Engineer: The target is an EthD domain-containing protein: METVFVLYRSNSGDFRFDRDYFESVHLPLVRGAWARHGLVSSTAVYPAGEGDLVAVAVNEFRDRQAARDAFGSPESEEVMNDIVRYTDLTPSRLRGVSFTY

The starting binder is a nanobody: EVQLVESGGGLVQAGGSLRLSCAASGFTFSDSLMGWYRQAPGKQRVVVASITKSGRIFYPDSVKGRFTISRDNAKNTVYLQMNSLKPEDTAVYYCAKYPGGANGRSHWGQGTQVTVSS

This is the structural model for those sequences.
Amino acid sequence: METVFVLYRSNSGDFRFDRDYFESVHLPLVRGAWARHGLVSSTAVYPAGEGDLVAVAVNEFRDRQAARDAFGSPESEEVMNDIVRYTDLTPSRLRGVSFTY
Amino acid sequence: EVQLVESGGGLVQAGGSLRLSCAASGFTFSDSLMGWYRQAPGKQRVVVASITKSGRIFYPDSVKGRFTISRDNAKNTVYLQMNSLKPEDTAVYYCAKYPGGANGRSHWGQGTQVTVSS
């Protein structure tokens, strides 16, 4: 299992992030684009505390190669072009290695 | 209590103009991200403009260059100037207040009908 966090940050507090669009339009688009490339799940997380982190997409892939295939795929163009429709923040990616106790 | 009241909708011929207004109350307007959405029959509600507290603006390509959002913090009012209207702009237009924190949802007005005839 390979986890890729897509992080949305703001250091100014002056940003646009449309949660309704993100949850109801963008994440279904991501699933439709990347299921063929081994995406298992995609989840929206909104930090509850203080800080510069506005939102996180948690993408679970079958393995590391699946994640590389998805992000490098032709289908990713539609995913990336949709970002402006819900936010003016520039996302960054963080790879995660999970441990289940 | 958040209240958003839209006005300015109506019937206009293609190529015409309309100006929508949204009177806001029940929150600190100057600190809020505000927007305009529209919903055509049988379609999902979609953003057509947004403006941050500092005045940064977003338009989707379908309306860019034709629509202008603005805000007047002294009057707690957000506006949408719609120029060069097309029949495909026909929809109910909603004023929106975006959530400010982790536990918020968007708030919507009751909407105003815009009909563009050919």

How does it sit?

Analyst: All structures and outcomes here are computed predictions, not measurements. Numbering is sequential along each chain, with no antibody scheme. The binder's CDR2 loop gathers T52, K53, S54 and R56 around target D14, while L33 in CDR1 and F58 in CDR2 lie against target R16. CDR3 meets target D18, R19 and D20 at the start of a helix, and framework Y37 hydrogen-bonds to target D18.

Engineer: The backbone of binder G101 hydrogen-bonds to target R19. Is G101R bad news for predicted binding?

Analyst: No, neither good nor bad. The arginine rests on target F15 and bonds to the backbone of target G51, perhaps just trading one attachment for another. The start remains the working design.

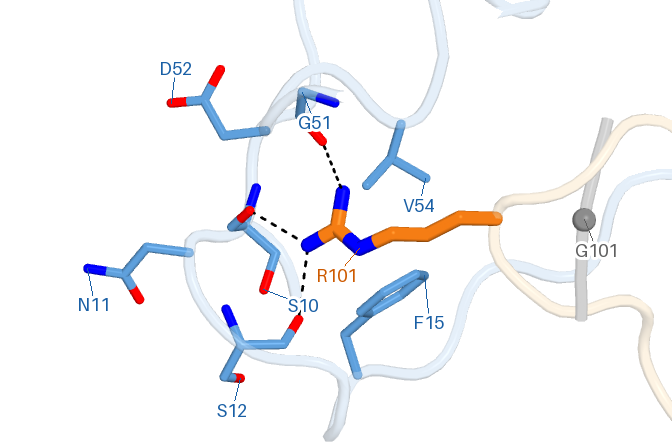
G101R, with the old side chain gray, the new one orange, and target residues including F15 and G51 blue. Here and below, any dashes link polar atoms that lie close in one sampled model; the text follows the consensus of the predictions, so the two can differ.

Engineer: Binder R56 salt-bridges target D14 and D88, while binder R105 has no steady partner. With R56N and R105K, would the modelled complex be more or less stable?

Analyst: Far less stable. The mutant cannot be placed reliably on the target. Losing the salt bridges is a plausible cause, but the two mutations aren't separated.

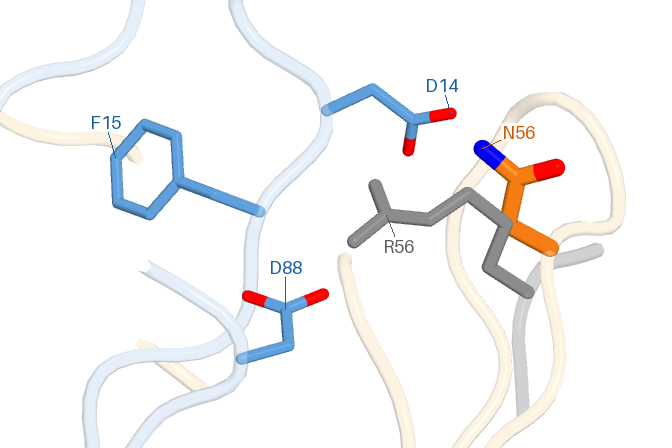
R56N beside target D14, F15 and D88.

Engineer: Binder L33 leans on target R16. Does L33S compromise predicted binding?

Analyst: No, it's an improvement, and it enters the working design. Serine hydrogen-bonds to the backbone of target F15. Binder V47 also meets target R85, though binder S106 loses its bond to target D20. A small polar side chain probably lets the target loop settle closer.

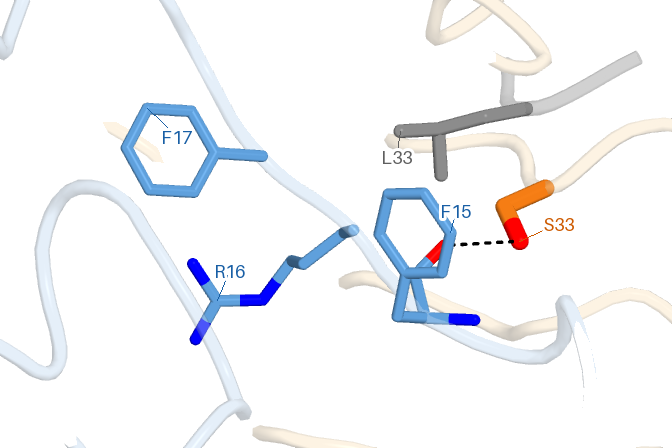
L33S with target F15, R16 and F17.

Engineer: Binder G101 now has no steady contact. On this background, is the G101R mutant predicted to bind worse than the working design?

Analyst: No, better, so it is kept. The arginine hydrogen-bonds to the target backbone at S10 and G51 and lies against target F15 and D52. The same mutation made no difference before, so S33 may shift the binder enough for arginine to span these loops.

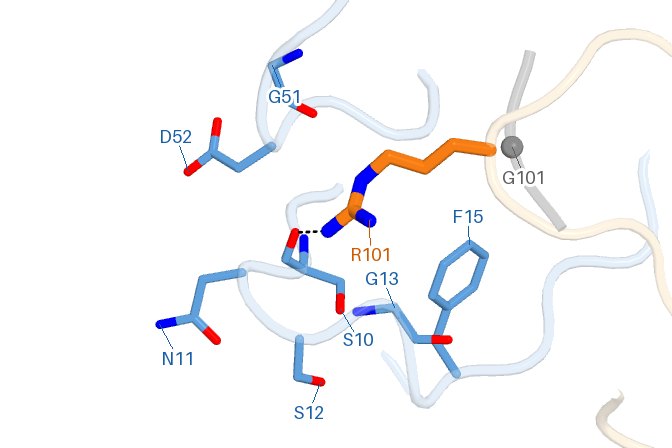
G101R among target S10, F15, G51 and D52.

Engineer: Binder R105 now salt-bridges target D20 and E23. Is R105P bad news for predicted binding?

Analyst: Yes, very bad news. No dependable pose emerges. Proline removes the positive charge facing that acidic helix and restricts the backbone, and either could unsettle CDR3.

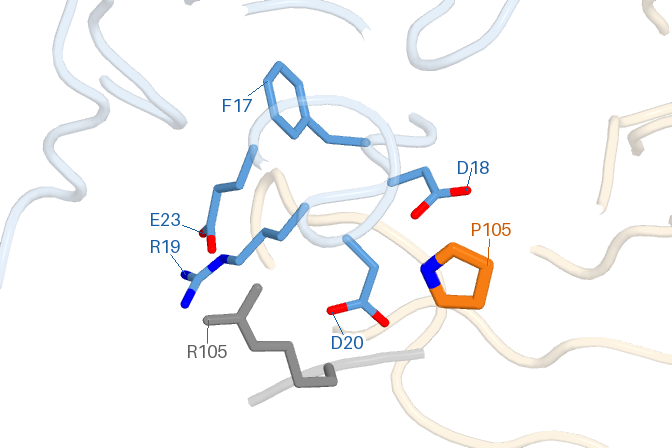
R105P laid onto the earlier design's pose, near target R19, D20 and E23.

Engineer: Binder S106 only grazes target D18. With S106L, would the modelled complex be more or less stable?

Analyst: More stable, and the working design takes it. Leucine sits against target D18, and binder Y98 gains contact with target F17. The larger side chain probably fills space that serine leaves open.

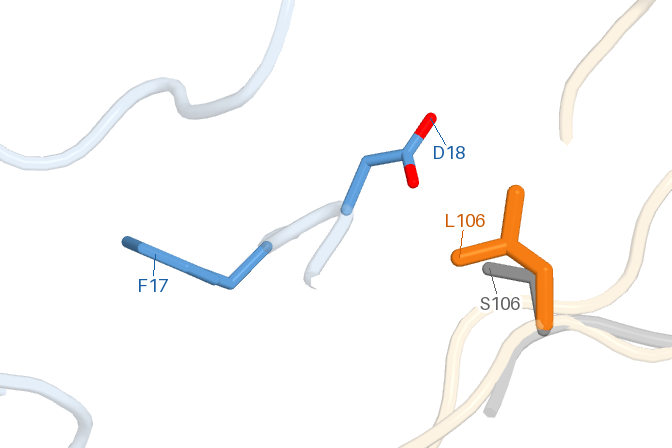
S106L next to target F17 and D18.

Engineer: Binder S54 hydrogen-bonds to target D14 through both backbone and side chain. Does S54K compromise predicted binding?

Analyst: No, it matches the working design, which stays unchanged. Lysine keeps the backbone bond and lies along target D14, perhaps offsetting the lost hydroxyl bond. Binder R105 also slips off target R19.

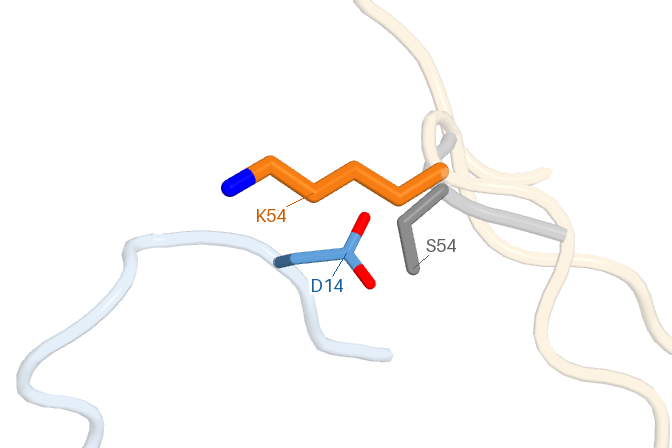
S54K beside target D14.

Engineer: In the working design, R105 rests on target R19 and pairs with target D20 and E23. Is the R105W mutant predicted to bind worse?

Analyst: Yes, worse. Tryptophan touches the same residues but forms no salt bridges, suggesting that covering this helix cannot replace matching its charge.

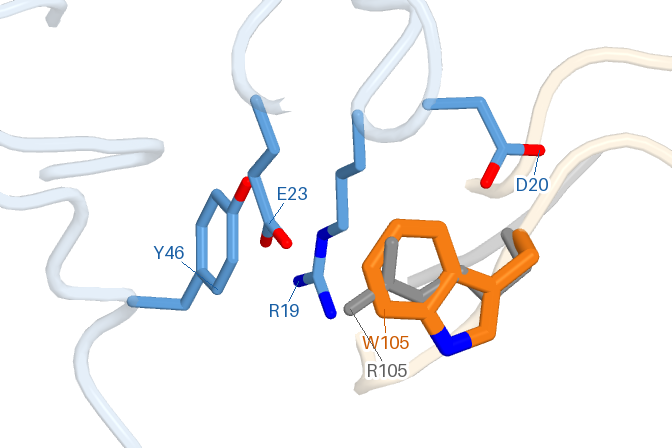
R105W with target R19, D20 and E23.

Engineer: Binder Y98 lies against target R16 and F17. Is Y98W bad news for predicted binding?

Analyst: Yes, it's bad news. Tryptophan keeps both partners, so its own contacts don't explain the drop. The larger ring may displace neighbours: binder T52 loses contact with target F15, and binder R105 comes close to the like charge of target R19.

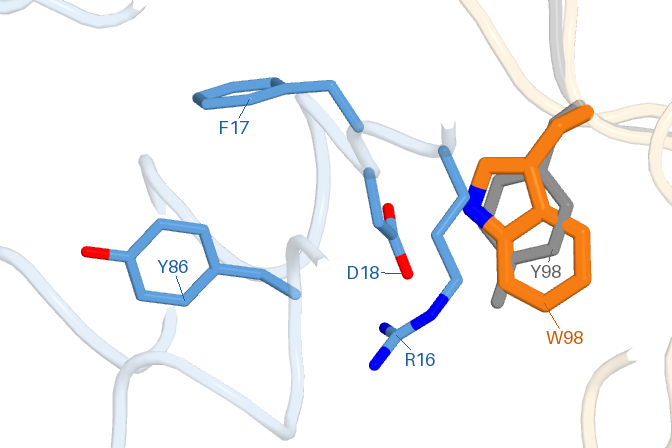
Y98W near target R16, F17 and D18.

Engineer: Binder S33 bonds to the backbone of target F15. With S33Y, would the modelled complex be more or less stable?

Analyst: Far less stable. Tyrosine spreads over target G13 to F15 and bonds to that loop's backbone, but binder T52, S54 and Y98 lose contacts with the same loop. As with leucine, bulk here seems to spoil the surrounding fit.

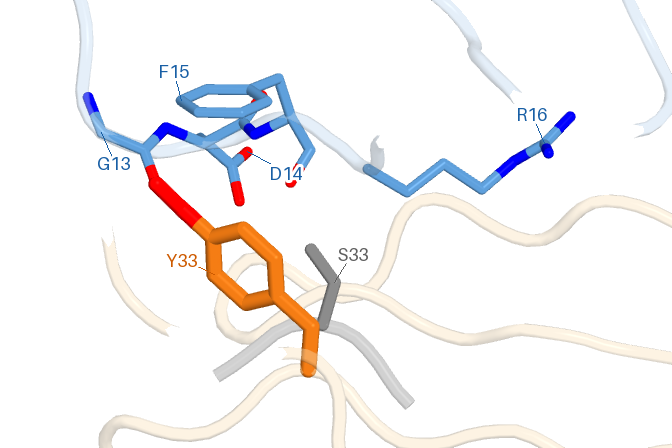
S33Y alongside target G13, D14 and F15.

Engineer: Binder S54 bonds to target D14, and binder N103 has no steady partner. Do S54K and N103G together compromise predicted binding?

Analyst: No, they're an improvement, and both are carried forward. K54 behaves as before, and G103 just brushes target R19. Binder R101 adds a salt bridge to target D52 and a bond to the backbone of target N11. Since S54K alone is neutral, glycine may help by letting CDR3 adjust, though it could need the lysine too.

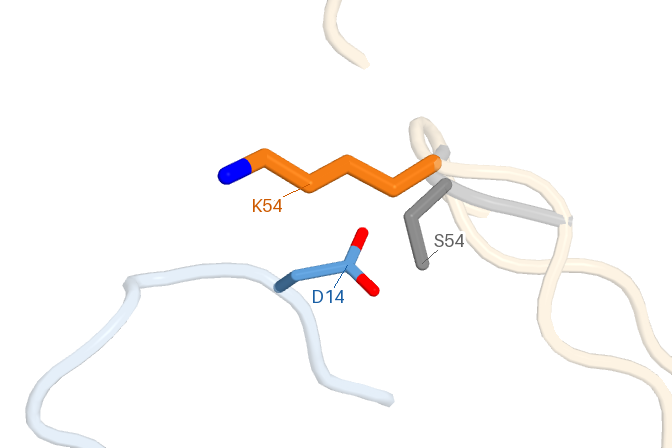
S54K shown with target D14.

Engineer: Binder R56 still pairs with target D14 and D88 and bonds to the D14 backbone. Is the R56Y mutant predicted to bind worse?

Analyst: Yes, far worse. Tyrosine hardly reaches target D14, and binder R101 loses its bond to target N11. A neutral ring probably cannot satisfy the acidic pair.

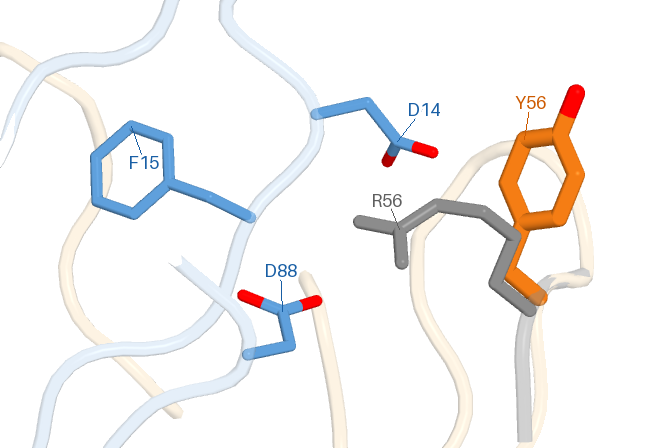
R56Y near target D14, F15 and D88.

Engineer: Binder G103 skims target R19, while binder R105 holds target R19, D20 and E23. Are G103Y and R105N bad news for predicted binding?

Analyst: Yes, very bad news. Y103 bonds through its backbone to target R19 and lies on target Y46, P47 and A48, but N105 finds no lasting partner. Binder R101 and G104 lose bonds too. The missing salt bridges likely matter, though neither mutation is isolated.

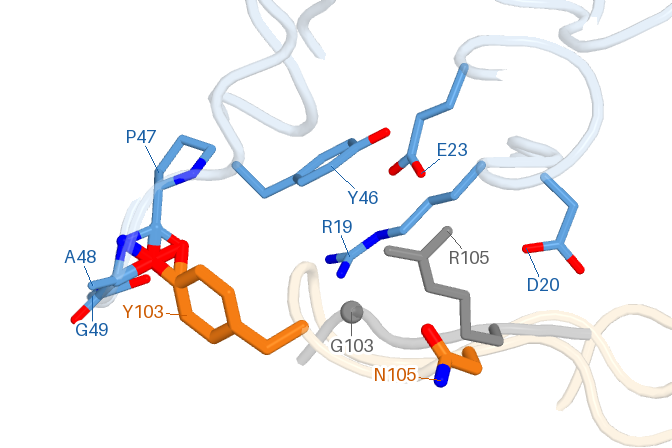
G103Y and R105N with target R19, D20, E23 and Y46.

Engineer: Binder G100 grazes target F15, and binder R101 ties together target S10, N11, G51 and D52. With G100M and R101S, would the modelled complex be more or less stable?

Analyst: Less stable. Both new residues only brush target F15. Binder A102 picks up target F17, Y46 and V54, apparently too little to replace the arginine's network, although methionine may share the blame.

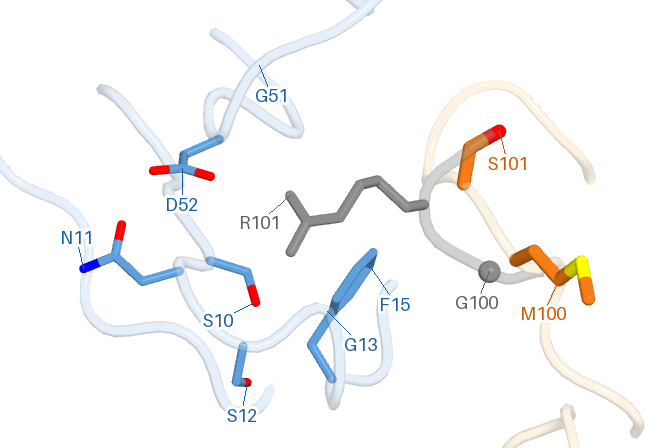
G100M and R101S among target S10, F15, G51 and D52.

Engineer: Does R101L, replacing that same well-connected arginine, compromise predicted binding?

Analyst: No, it matches the working design, which keeps arginine. Leucine nestles against target G13, F15 and D52, so nonpolar contact seems able to stand in for the polar bonds here.

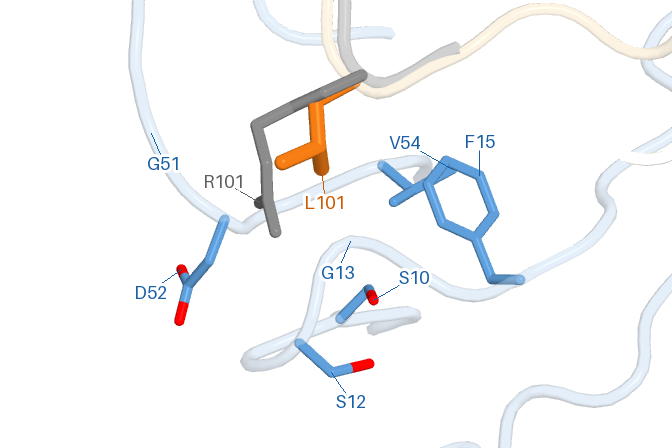
R101L with target G13, F15 and D52.

Engineer: The backbone of binder G104 bonds to target R19, beside the salt bridges from binder R105 to target D20 and E23. Is the mutant with G104L and R105Q predicted to bind worse?

Analyst: Yes, far worse. L104 makes only glancing contact with target R19, as does Q105 with target D20, and binder R101 loses its links to target N11 and D52. Lost charge, lost flexibility or both could be responsible.

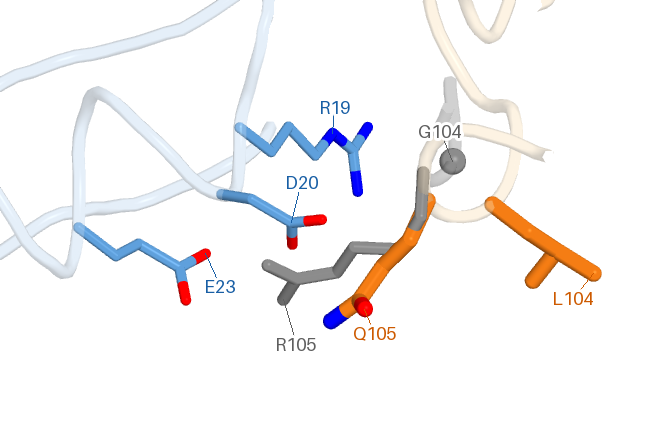
G104L and R105Q beside target R19, D20 and E23.

Engineer: Returning to binder R56 and its salt bridges to target D14 and D88, is R56H bad news for predicted binding?

Analyst: Yes, it's bad news. Histidine hydrogen-bonds to target D14 but makes neither salt bridge, probably because it is shorter and mostly uncharged. Binder R101 again loses its bonds to target N11 and D52.

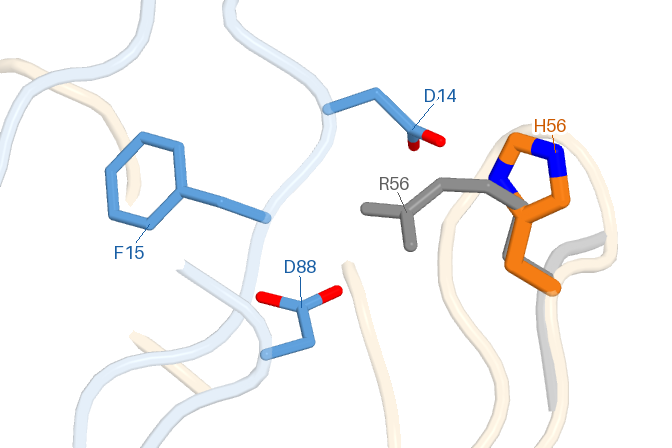
R56H with target D14, F15 and D88.

Engineer: Which design comes out best overall?

Analyst: The one carrying L33S, S54K, G101R, N103G and S106L. It is predicted to bind far better than the start, with a confidently modelled interface: EVQLVESGGGLVQAGGSLRLSCAASGFTFSDSSMGWYRQAPGKQRVVVASITKKGRIFYPDSVKGRFTISRDNAKNTVYLQMNSLKPEDTAVYYCAKYPGRAGGRLHWGQGTQVTVSS

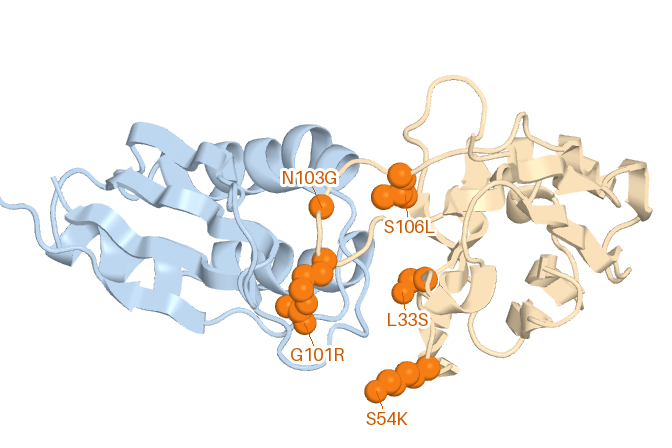
The whole final complex, with the target pale blue, the binder pale orange, and side chains that differ from the start as orange spheres.

Engineer: What does this target want from a binder?

Analyst: The predictions favor arginines facing its acidic patches: binder R56 at target D14 and D88, and binder R105 at target D20 and E23. They favor a small hydrogen-bonding residue at binder position 33, with CDR2 wrapped around target D14, tyrosine over tryptophan at binder position 98, and leucine at 106 against target D18.

With S33 in place, binder position 101 suits a side chain large enough to span the target's loops, either arginine or leucine. Position 54 accepts serine or lysine, and glycines at 103 and 104 look useful, though that evidence comes from paired mutations. The predictions argue against bulk at 33 and against giving up the charge at 56 or 105, even when the replacement touches the same surface.